Designing a nanobody against a bacterial TIGR04076 family protein

The site on this bacterial TIGR04076 family protein posed a problem of mixed chemistry. Its strands placed acidic and basic side chains close together, among hydrophobic residues and backbone groups available for hydrogen bonding. A binder had to pair with some charges without being repelled by their neighbours.

Target sequence: MTDPTSNPNAPQEAPVPAGSAGAAAASGASDEFELYDLRVEVVESGRPFVMHAKKGDWFEVIGGRVILPKDNPSFSLYGLLAVLPFIPAKQRPTHPNDWMTTDTLIASTDPACGVQFKITRLGRRTLRHGDFSVVPLDAGDNA

Starting nanobody: EVQLVESGGGVVQPGGSLRLSCVASRITFSSNIMAWYRQTPGNQRDWLATIDIDGDTNYADSVKGRFTVSRDNAKNTVYLQMNSLRPEDTALYYCRDLDGNYWGQGTLVTVSS

In silico complex, binder last:
């Protein structure tokens, strides 16, 4: 029935590009790469929560942009401190056995408050190097 | 200017099915990542599903296995097939263009026993 070792959410042992990671569409372009878009959401842990964080508060990371919902345009400062170190790693395709692939929950920095955050990968986006960096590609044969 | 119009909402009994549609105008639909969200009164919008330009899909745990997102680029339309509906699925359903951060106006789904 089910694969005995699969992580249902993550690309398991599959090469991060299930055979064609952007390969078919964008991978042919030598300047392209993929990032996951992310949703970050406050999850109530069963303790009273504080830190100006309310269950259901969320923001997204779409490509290189942080997007707050227009009708609730704030997010806990200390919540940001807890989640931001993981955002770059969560955006990159990671090995199926990596805990960045398997784990979605991040604890708050205050052990007494009980607030947790969930980081969910929404899907992959193809990006171009030149949109993010002025450092030239293809410098590999100089040195 | 950019317009996303959802349709297909309605009243259905538990265990029933509905298919939602979202027609997009004035965007290059085939190049945009599209998503579905829902919202109940007094709550934030919850993400449900995303479909990227290659047709690859991701789902929230709460709907995985029951909902299927698909797209028809020739018709500039994204769909949400909702099966095995539950009273908890009662909500206003929104289509969203993730690239341009555009939202539709929503279509109401009511699952009543």
């Amino acid at each position: 029935m089910t694969d005995p070792t699969s992580n249902p959410n993550a690309p398991q042992e599959a090469p991060v590009p299930a055979g064609s990671a952007g390969a078919a569409a964008a991978s042919g372009a030598s300047d392209e790469f993929e990032l996951y878009d992310l949703r970050v959401e406050v999850v109530e842990s069963g303790r009273p929560f504080v830190m100006h964080a309310k269950k259901g508060d969320w923001f997204e990371v779409i490509g290189g942009r942080v997007i707050l919902p227009k009708d609730n345009p704030s997010f806990s400062l200390y919540g940001l401190l807890a989640v931001l170190p993981f955002i770059p790693a969560k955006q990159r395709p990671t090995h199926p056995n990596d805990w960045m692939t398997t784990d979605t929950l991040i604890a708050s920095t205050d052990p007494a408050c009980g607030v947790q955050f969930k980081i969910t990968r929404l899907g992959r986006r193809t990006l171009r190097h030149g949109d993010f960096s002025v450092v030239p590609l293809d410098a590999g044969d100089n040195a | 200017e950019v317009q996303l119009v959802e349709s297909g909402g309605g009243v259905v009994q538990p265990g029933g099915s509905l298919r939602l549609s979202c027609v997009a105008s004035r965007i290059t639909f085939s190049s945009n990542i599209m998503a579905w969200y829902r919202q109940t009164p007094g709550n934030q919008r919850d993400w449900l599903a995303t479909i990227d330009i290659d047709g690859d899909t991701n789902y929230a745990d709460s709907v995985k296995g029951r909902f299927t997102v698909s797209r028809d680029n020739a018709k500039n339309t994204v769909y949400l097939q909702m099966n095995s509906l539950r009273p908890e699925d009662t909500a206003l359903y929104y289509c969203r263009d993730l690239d341009g951060n555009y939202w539709g106006q929503g279509t109401l789904v009511t699952v009543s026993s």

All structures and binding outcomes here came from computation, and none was measured. Residues are numbered sequentially along each chain, without an antibody numbering scheme.

In the starting model, the nanobody's CDR1 rested on the target's Arg125, CDR2 ran along Leu122 to Arg124, and CDR3 reached Glu60, Ile62, Arg65 and Arg125. Its framework also took part, with Tyr37 hydrogen-bonded to the target's Glu60 and Trp47 lying against Thr120 and Leu122. This design was the first lead, and each candidate was made from, and compared with, the current lead.

1. T50V/R96Y/N101Q underperformed badly in silico. The binder's Thr50, in CDR2, had hydrogen-bonded to the backbone of the target's Leu122, while in CDR3 Arg96 had formed a salt bridge with Glu60 and Asn101 had grazed Ile67. Valine lacks the hydroxyl and tyrosine the charge, which may explain why no reliable binding mode emerged.

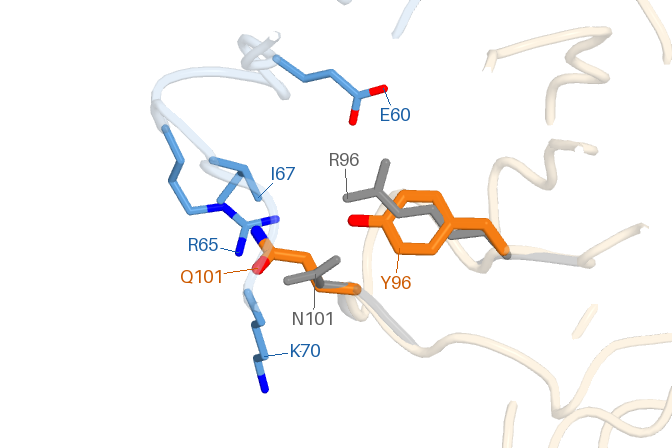
R96Y and N101Q are overlaid on the lead's pose near Glu60, Arg65 and Ile67, with old side chains gray, new ones orange and target residues blue. Each close-up shows one of several predicted models, with close polar atoms joined by dashes; the text goes by what most predictions agree on, which may be fewer bonds.

2. With N58M/D99E/N101Y, computed binding fell steeply. The binder's Asn58, in CDR2, had lain against the target's Leu122 and Gly123. Its Asp99, in CDR3, had paired with Arg125 and hydrogen-bonded to Arg65 through backbone. Glutamate preserved the charge with a longer reach, but the complex became uncertain and no single cause could be identified.

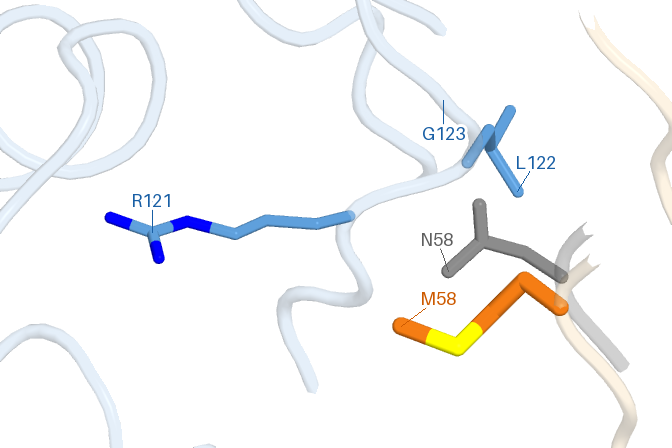
N58M is shown beside the target's Arg121, Leu122 and Gly123.

3. I33Q/T50F/N58Y was predicted to be severely damaging. The binder's Ile33, in CDR1, had rested against the target's Arg125. Besides making that position polar, the candidate removed the Thr50 hydroxyl and put two aromatic rings where small residues had met Leu122. Crowding was plausible, though there was no trustworthy pose to confirm it.

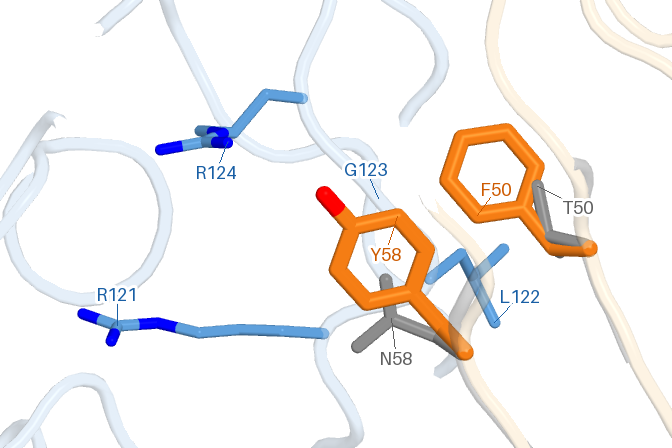
N58Y and T50F are overlaid on the lead's pose beside target residues Arg121 to Arg124.

4. Computed binding also dropped sharply for I33T/T50S/D99L, which could not be placed with any certainty. Serine kept a hydroxyl at binder position 50, but threonine offered the target's Arg125 less hydrophobic surface and leucine offered it no countercharge. Weakening both contacts with that arginine may have been costly.

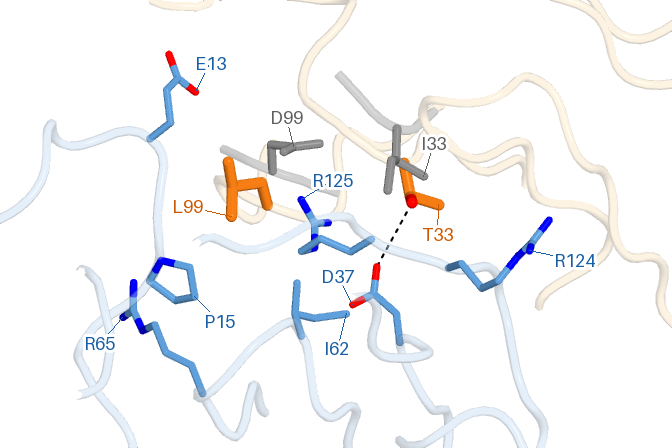
I33T and D99L are shown with the target's Asp37, Ile62, Arg65 and Arg125.

5. D54Y/N101F fell far behind the lead in silico. The binder's Asp54, in CDR2, had no lasting target contact, and Asn101 only brushed the target's Ile67. The old contacts therefore did not explain why adding two aromatic rings left the binding mode unresolved.

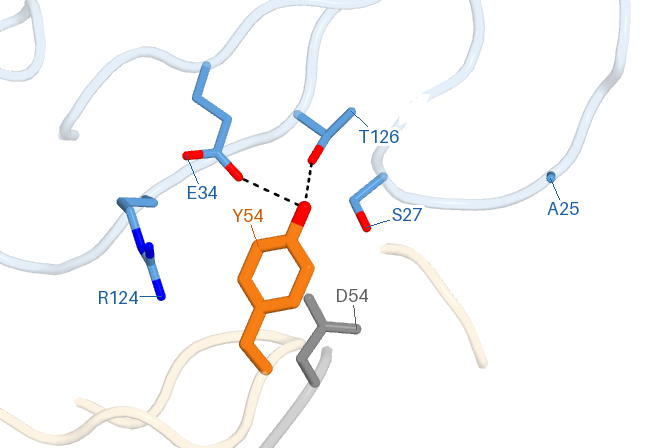
D54Y is shown near the target's Glu34, Arg124 and Thr126.

6. For I33D/D54E/L98F, the prediction was heavy damage, with no dependable pose. The binder's Leu98, in CDR3, had sat against the target's Ile62, where phenylalanine may have been too bulky. Aspartate at 33 exchanged hydrophobic contact with Arg125 for a charge, and Glu54 lengthened a side chain that had no regular partner.

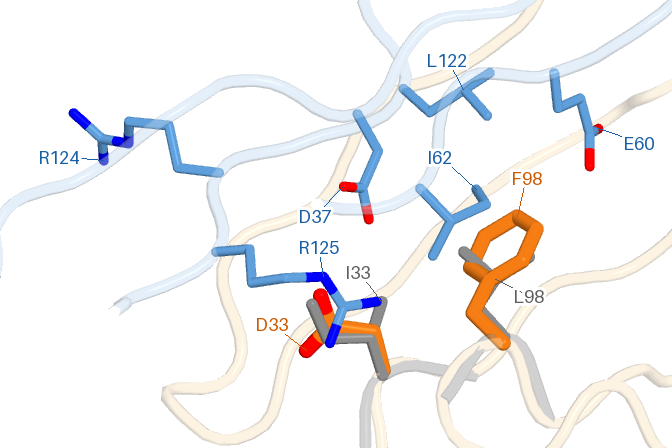
L98F and I33D are overlaid on the lead's pose near the target's Asp37, Ile62 and Arg125.

7. N32S/D56R/G100N outperformed the lead by a wide margin in silico. The binder's Asp56, in CDR2, had formed a salt bridge with the target's Arg124. Arg56 paired with Glu34 instead and lay against Arg124 despite their like charges, as arginines can when an acid is nearby. Binder positions 32 and 100 had no persistent contact before or after, so the charge reversal was the likeliest cause, although it was not tested alone. All three substitutions were carried forward.

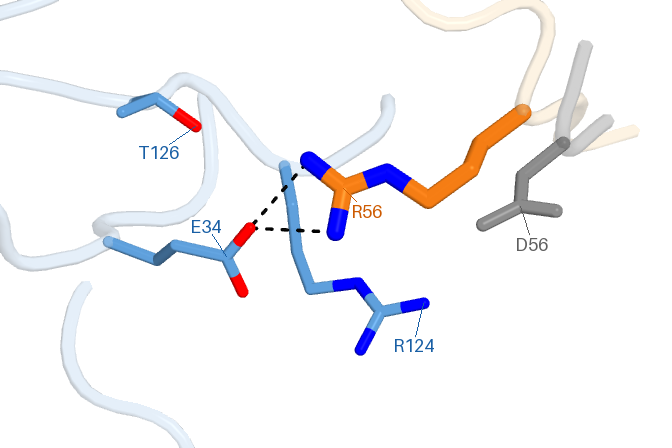
D56R is shown with the target's Glu34, Arg124 and Thr126.

8. I33D/N58G sent computed binding far below that of the new lead, and its placement was unclear. The binder lost the hydrophobic side chain that met the target's Arg125 and the amide side chain beside Leu122 and Gly123. Any attraction between aspartate and arginine apparently failed to compensate.

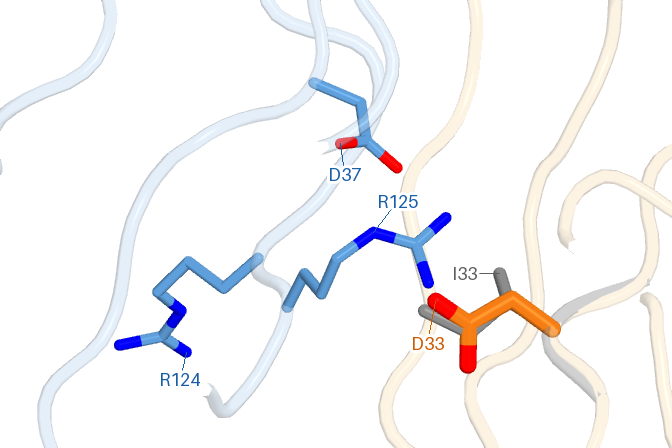
I33D is overlaid on the lead's pose near the target's Asp37, Arg124 and Arg125.

9. I33Q/R56N/N58F underperformed in silico, plainly but not drastically. The binder's Gln33 traded packing on the target's Arg125 for a hydrogen bond to the Arg124 backbone, and Phe58 covered Leu122, Gly123 and Arg124. Asn56, however, lost the Glu34 salt bridge and only skimmed Arg124. The new contacts seemed not to repay those surrendered.

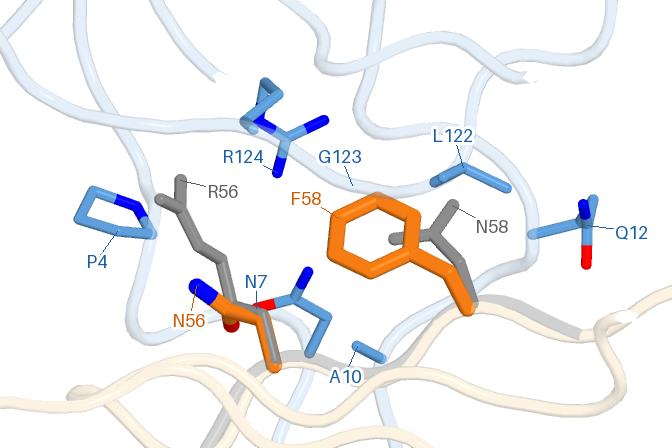
N58F and R56N are shown near the target's Leu122, Gly123 and Arg124, with the old binder laid onto the new pose.

10. R56K/L98I was predicted to be highly damaging, and gave no credible complex. Lysine kept the charge at binder position 56 but lacked the flat guanidinium group that may have suited both Glu34 and Arg124 on the target. Leu98 now touched Asp37, Ile62 and Arg125 only lightly, yet isoleucine's branching near the backbone could have disturbed CDR3.

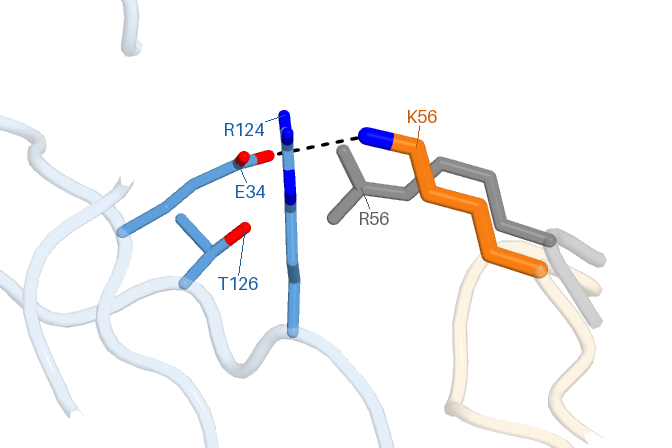
R56K is shown with the target's Glu34, Arg124 and Thr126.

11. Computed binding went down greatly with D52Q/R96Y/D99M. The binder's Asp52, in CDR2, had only a glancing contact with the target's Arg124, but Arg96 and Asp99 had supplied the salt bridges to Glu60 and Arg125. Neutralizing both was a likely reason that no convincing pose remained.

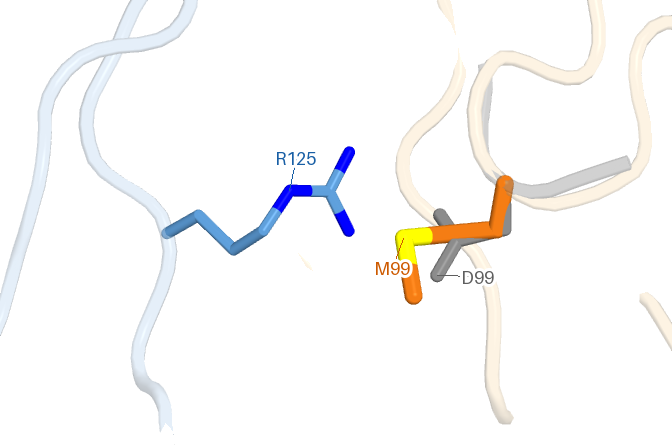
D99M is overlaid on the lead's pose beside the target's Arg125.

12. N58R/R96Y/D99E strongly underperformed in silico, again without a clear binding mode. The binder lost its countercharge for the target's Glu60, lengthened its partner for Arg125, and gained a positive charge beside Leu122 and Gly123, on an already arginine-rich strand. Any of these could have contributed.

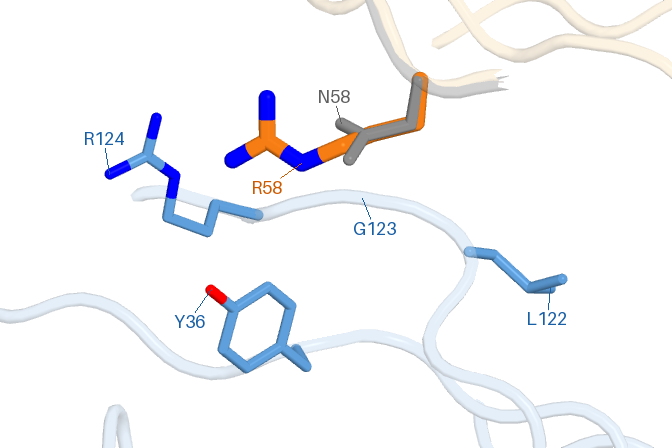
N58R is overlaid on the lead's pose near the target's Leu122, Gly123 and Arg124.

13. I33Q/N58F was predicted to be damaging, to a moderate degree. The binder's Gln33 both lay against and hydrogen-bonded to the target's Arg125, and Phe58 kept the contacts with Leu122 and Gly123, so the contacts did not explain the decline. Because Arg56 was retained, the loss in candidate 9 could not be blamed simply on R56N.

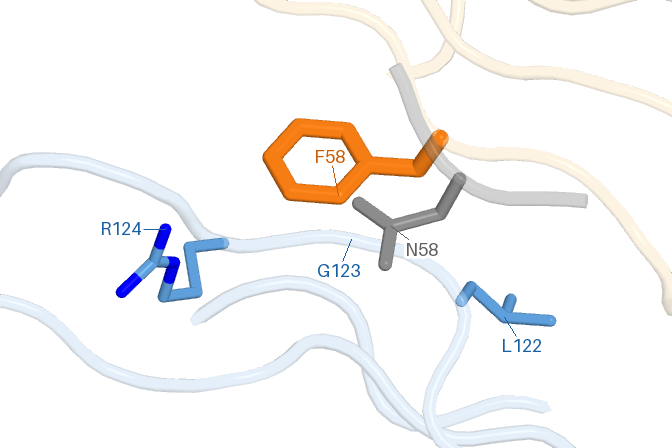
N58F is shown against the target's Leu122, Gly123 and Arg124.

14. R56N/R96A/N101I produced a large fall in computed binding. The binder gave up its salt bridges to the target's Glu34 and Glu60, while isoleucine replaced the asparagine near Ile67. Candidate 9 had kept a pose with Asn56, so the absence of a reliable one here pointed toward the CDR3 changes or the combination.

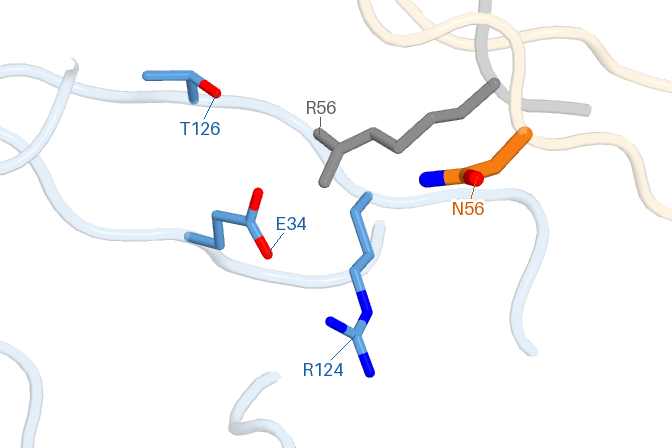
R56N is shown with the target's Glu34, Arg124 and Thr126.

15. The prediction for R56L/N58I/R96G was severe damage, with the complex poorly defined. The same two binder arginines were removed, and the hydrophobic replacements in CDR2 could not pair with the target's Glu34. Glycine at 96 may also have loosened the base of CDR3.

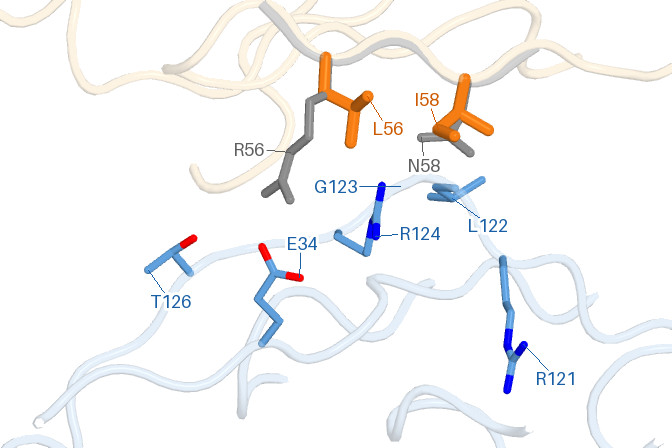
R56L and N58I are overlaid on the lead's pose near the target's Glu34, Leu122 and Arg124.

16. T50I/R56H/N58I underperformed by a long way in silico and found no settled pose. The binder's Ile50 had no hydroxyl for the backbone of the target's Leu122, and Ile58 replaced a polar neighbour of that strand. Histidine, shorter than arginine and mostly neutral, was probably a poor partner for Glu34.

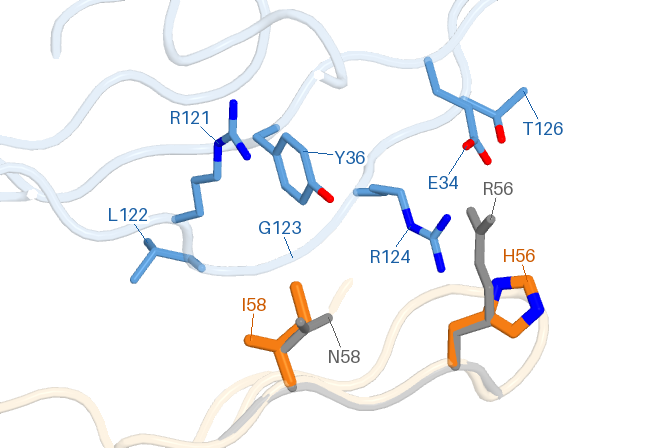
N58I and R56H are overlaid on the lead's pose near the target's Glu34, Leu122 and Arg124.

17. N58H/N101L was predicted to be clearly advantageous. The binder's His58 preserved the contacts with the target's Leu122 and Gly123. Where Asn101 had only grazed Ile67, Leu101 nestled against Ile62, Arg65 and Ile67, and the unchanged Leu98 gained a backbone hydrogen bond to Arg125. Leucine's fit to this greasy patch probably helped, though neither substitution was isolated. Both were kept.

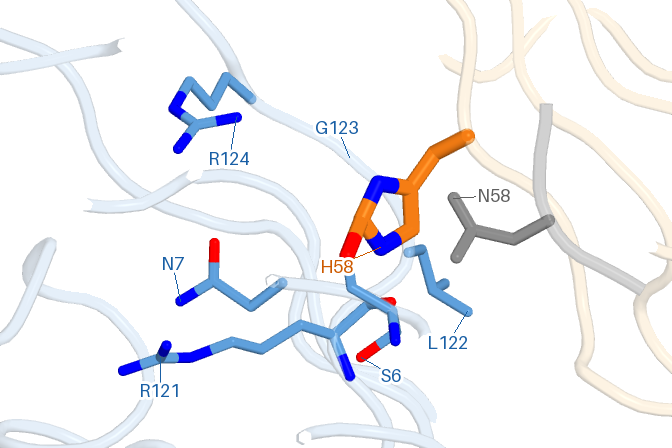
N58H is shown beside target residues Arg121 to Arg124.

The best design overall was candidate 17, carrying N32S/D56R/N58H/G100N/N101L. It far outperformed the starting nanobody in silico, and its modelled interface was well defined.

Final nanobody: EVQLVESGGGVVQPGGSLRLSCVASRITFSSSIMAWYRQTPGNQRDWLATIDIDGRTHYADSVKGRFTVSRDNAKNTVYLQMNSLRPEDTALYYCRDLDNLYWGQGTLVTVSS

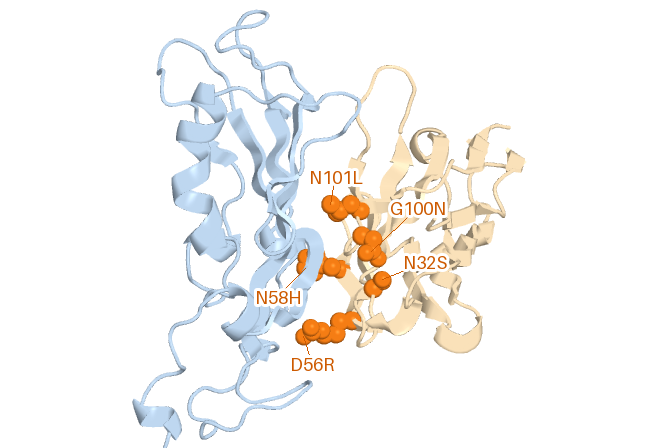
The final complex is shown with the target pale blue, the binder pale orange and the side chains that differ from the start as orange spheres.

The predictions favored a binder that met the target's charges individually: Arg56 for Glu34, Arg96 for Glu60 and Asp99 for Arg125. They also favored the binder's Thr50 bonding to the Leu122 backbone, Ile33 against Arg125, Leu98 in CDR3, a compact polar residue such as histidine at 58, and leucine at 101 over the target's Ile62 and Ile67. The framework contacts from Tyr37, Gln44, Arg45, Asp46 and Trp47 were present in both the starting and final models, but those residues were never varied.

The changes to avoid, according to the predictions, were replacing Ile33, Thr50 or any of those three charged binder residues, and adding large aromatics at 58 or 101. Even close relatives, such as Lys56, Glu99 and Ile101, appeared only in candidates that underperformed. Since every candidate combined substitutions, these preferences remained inferences, but they suggested that this target wanted the right length and shape of side chain as much as the right charge.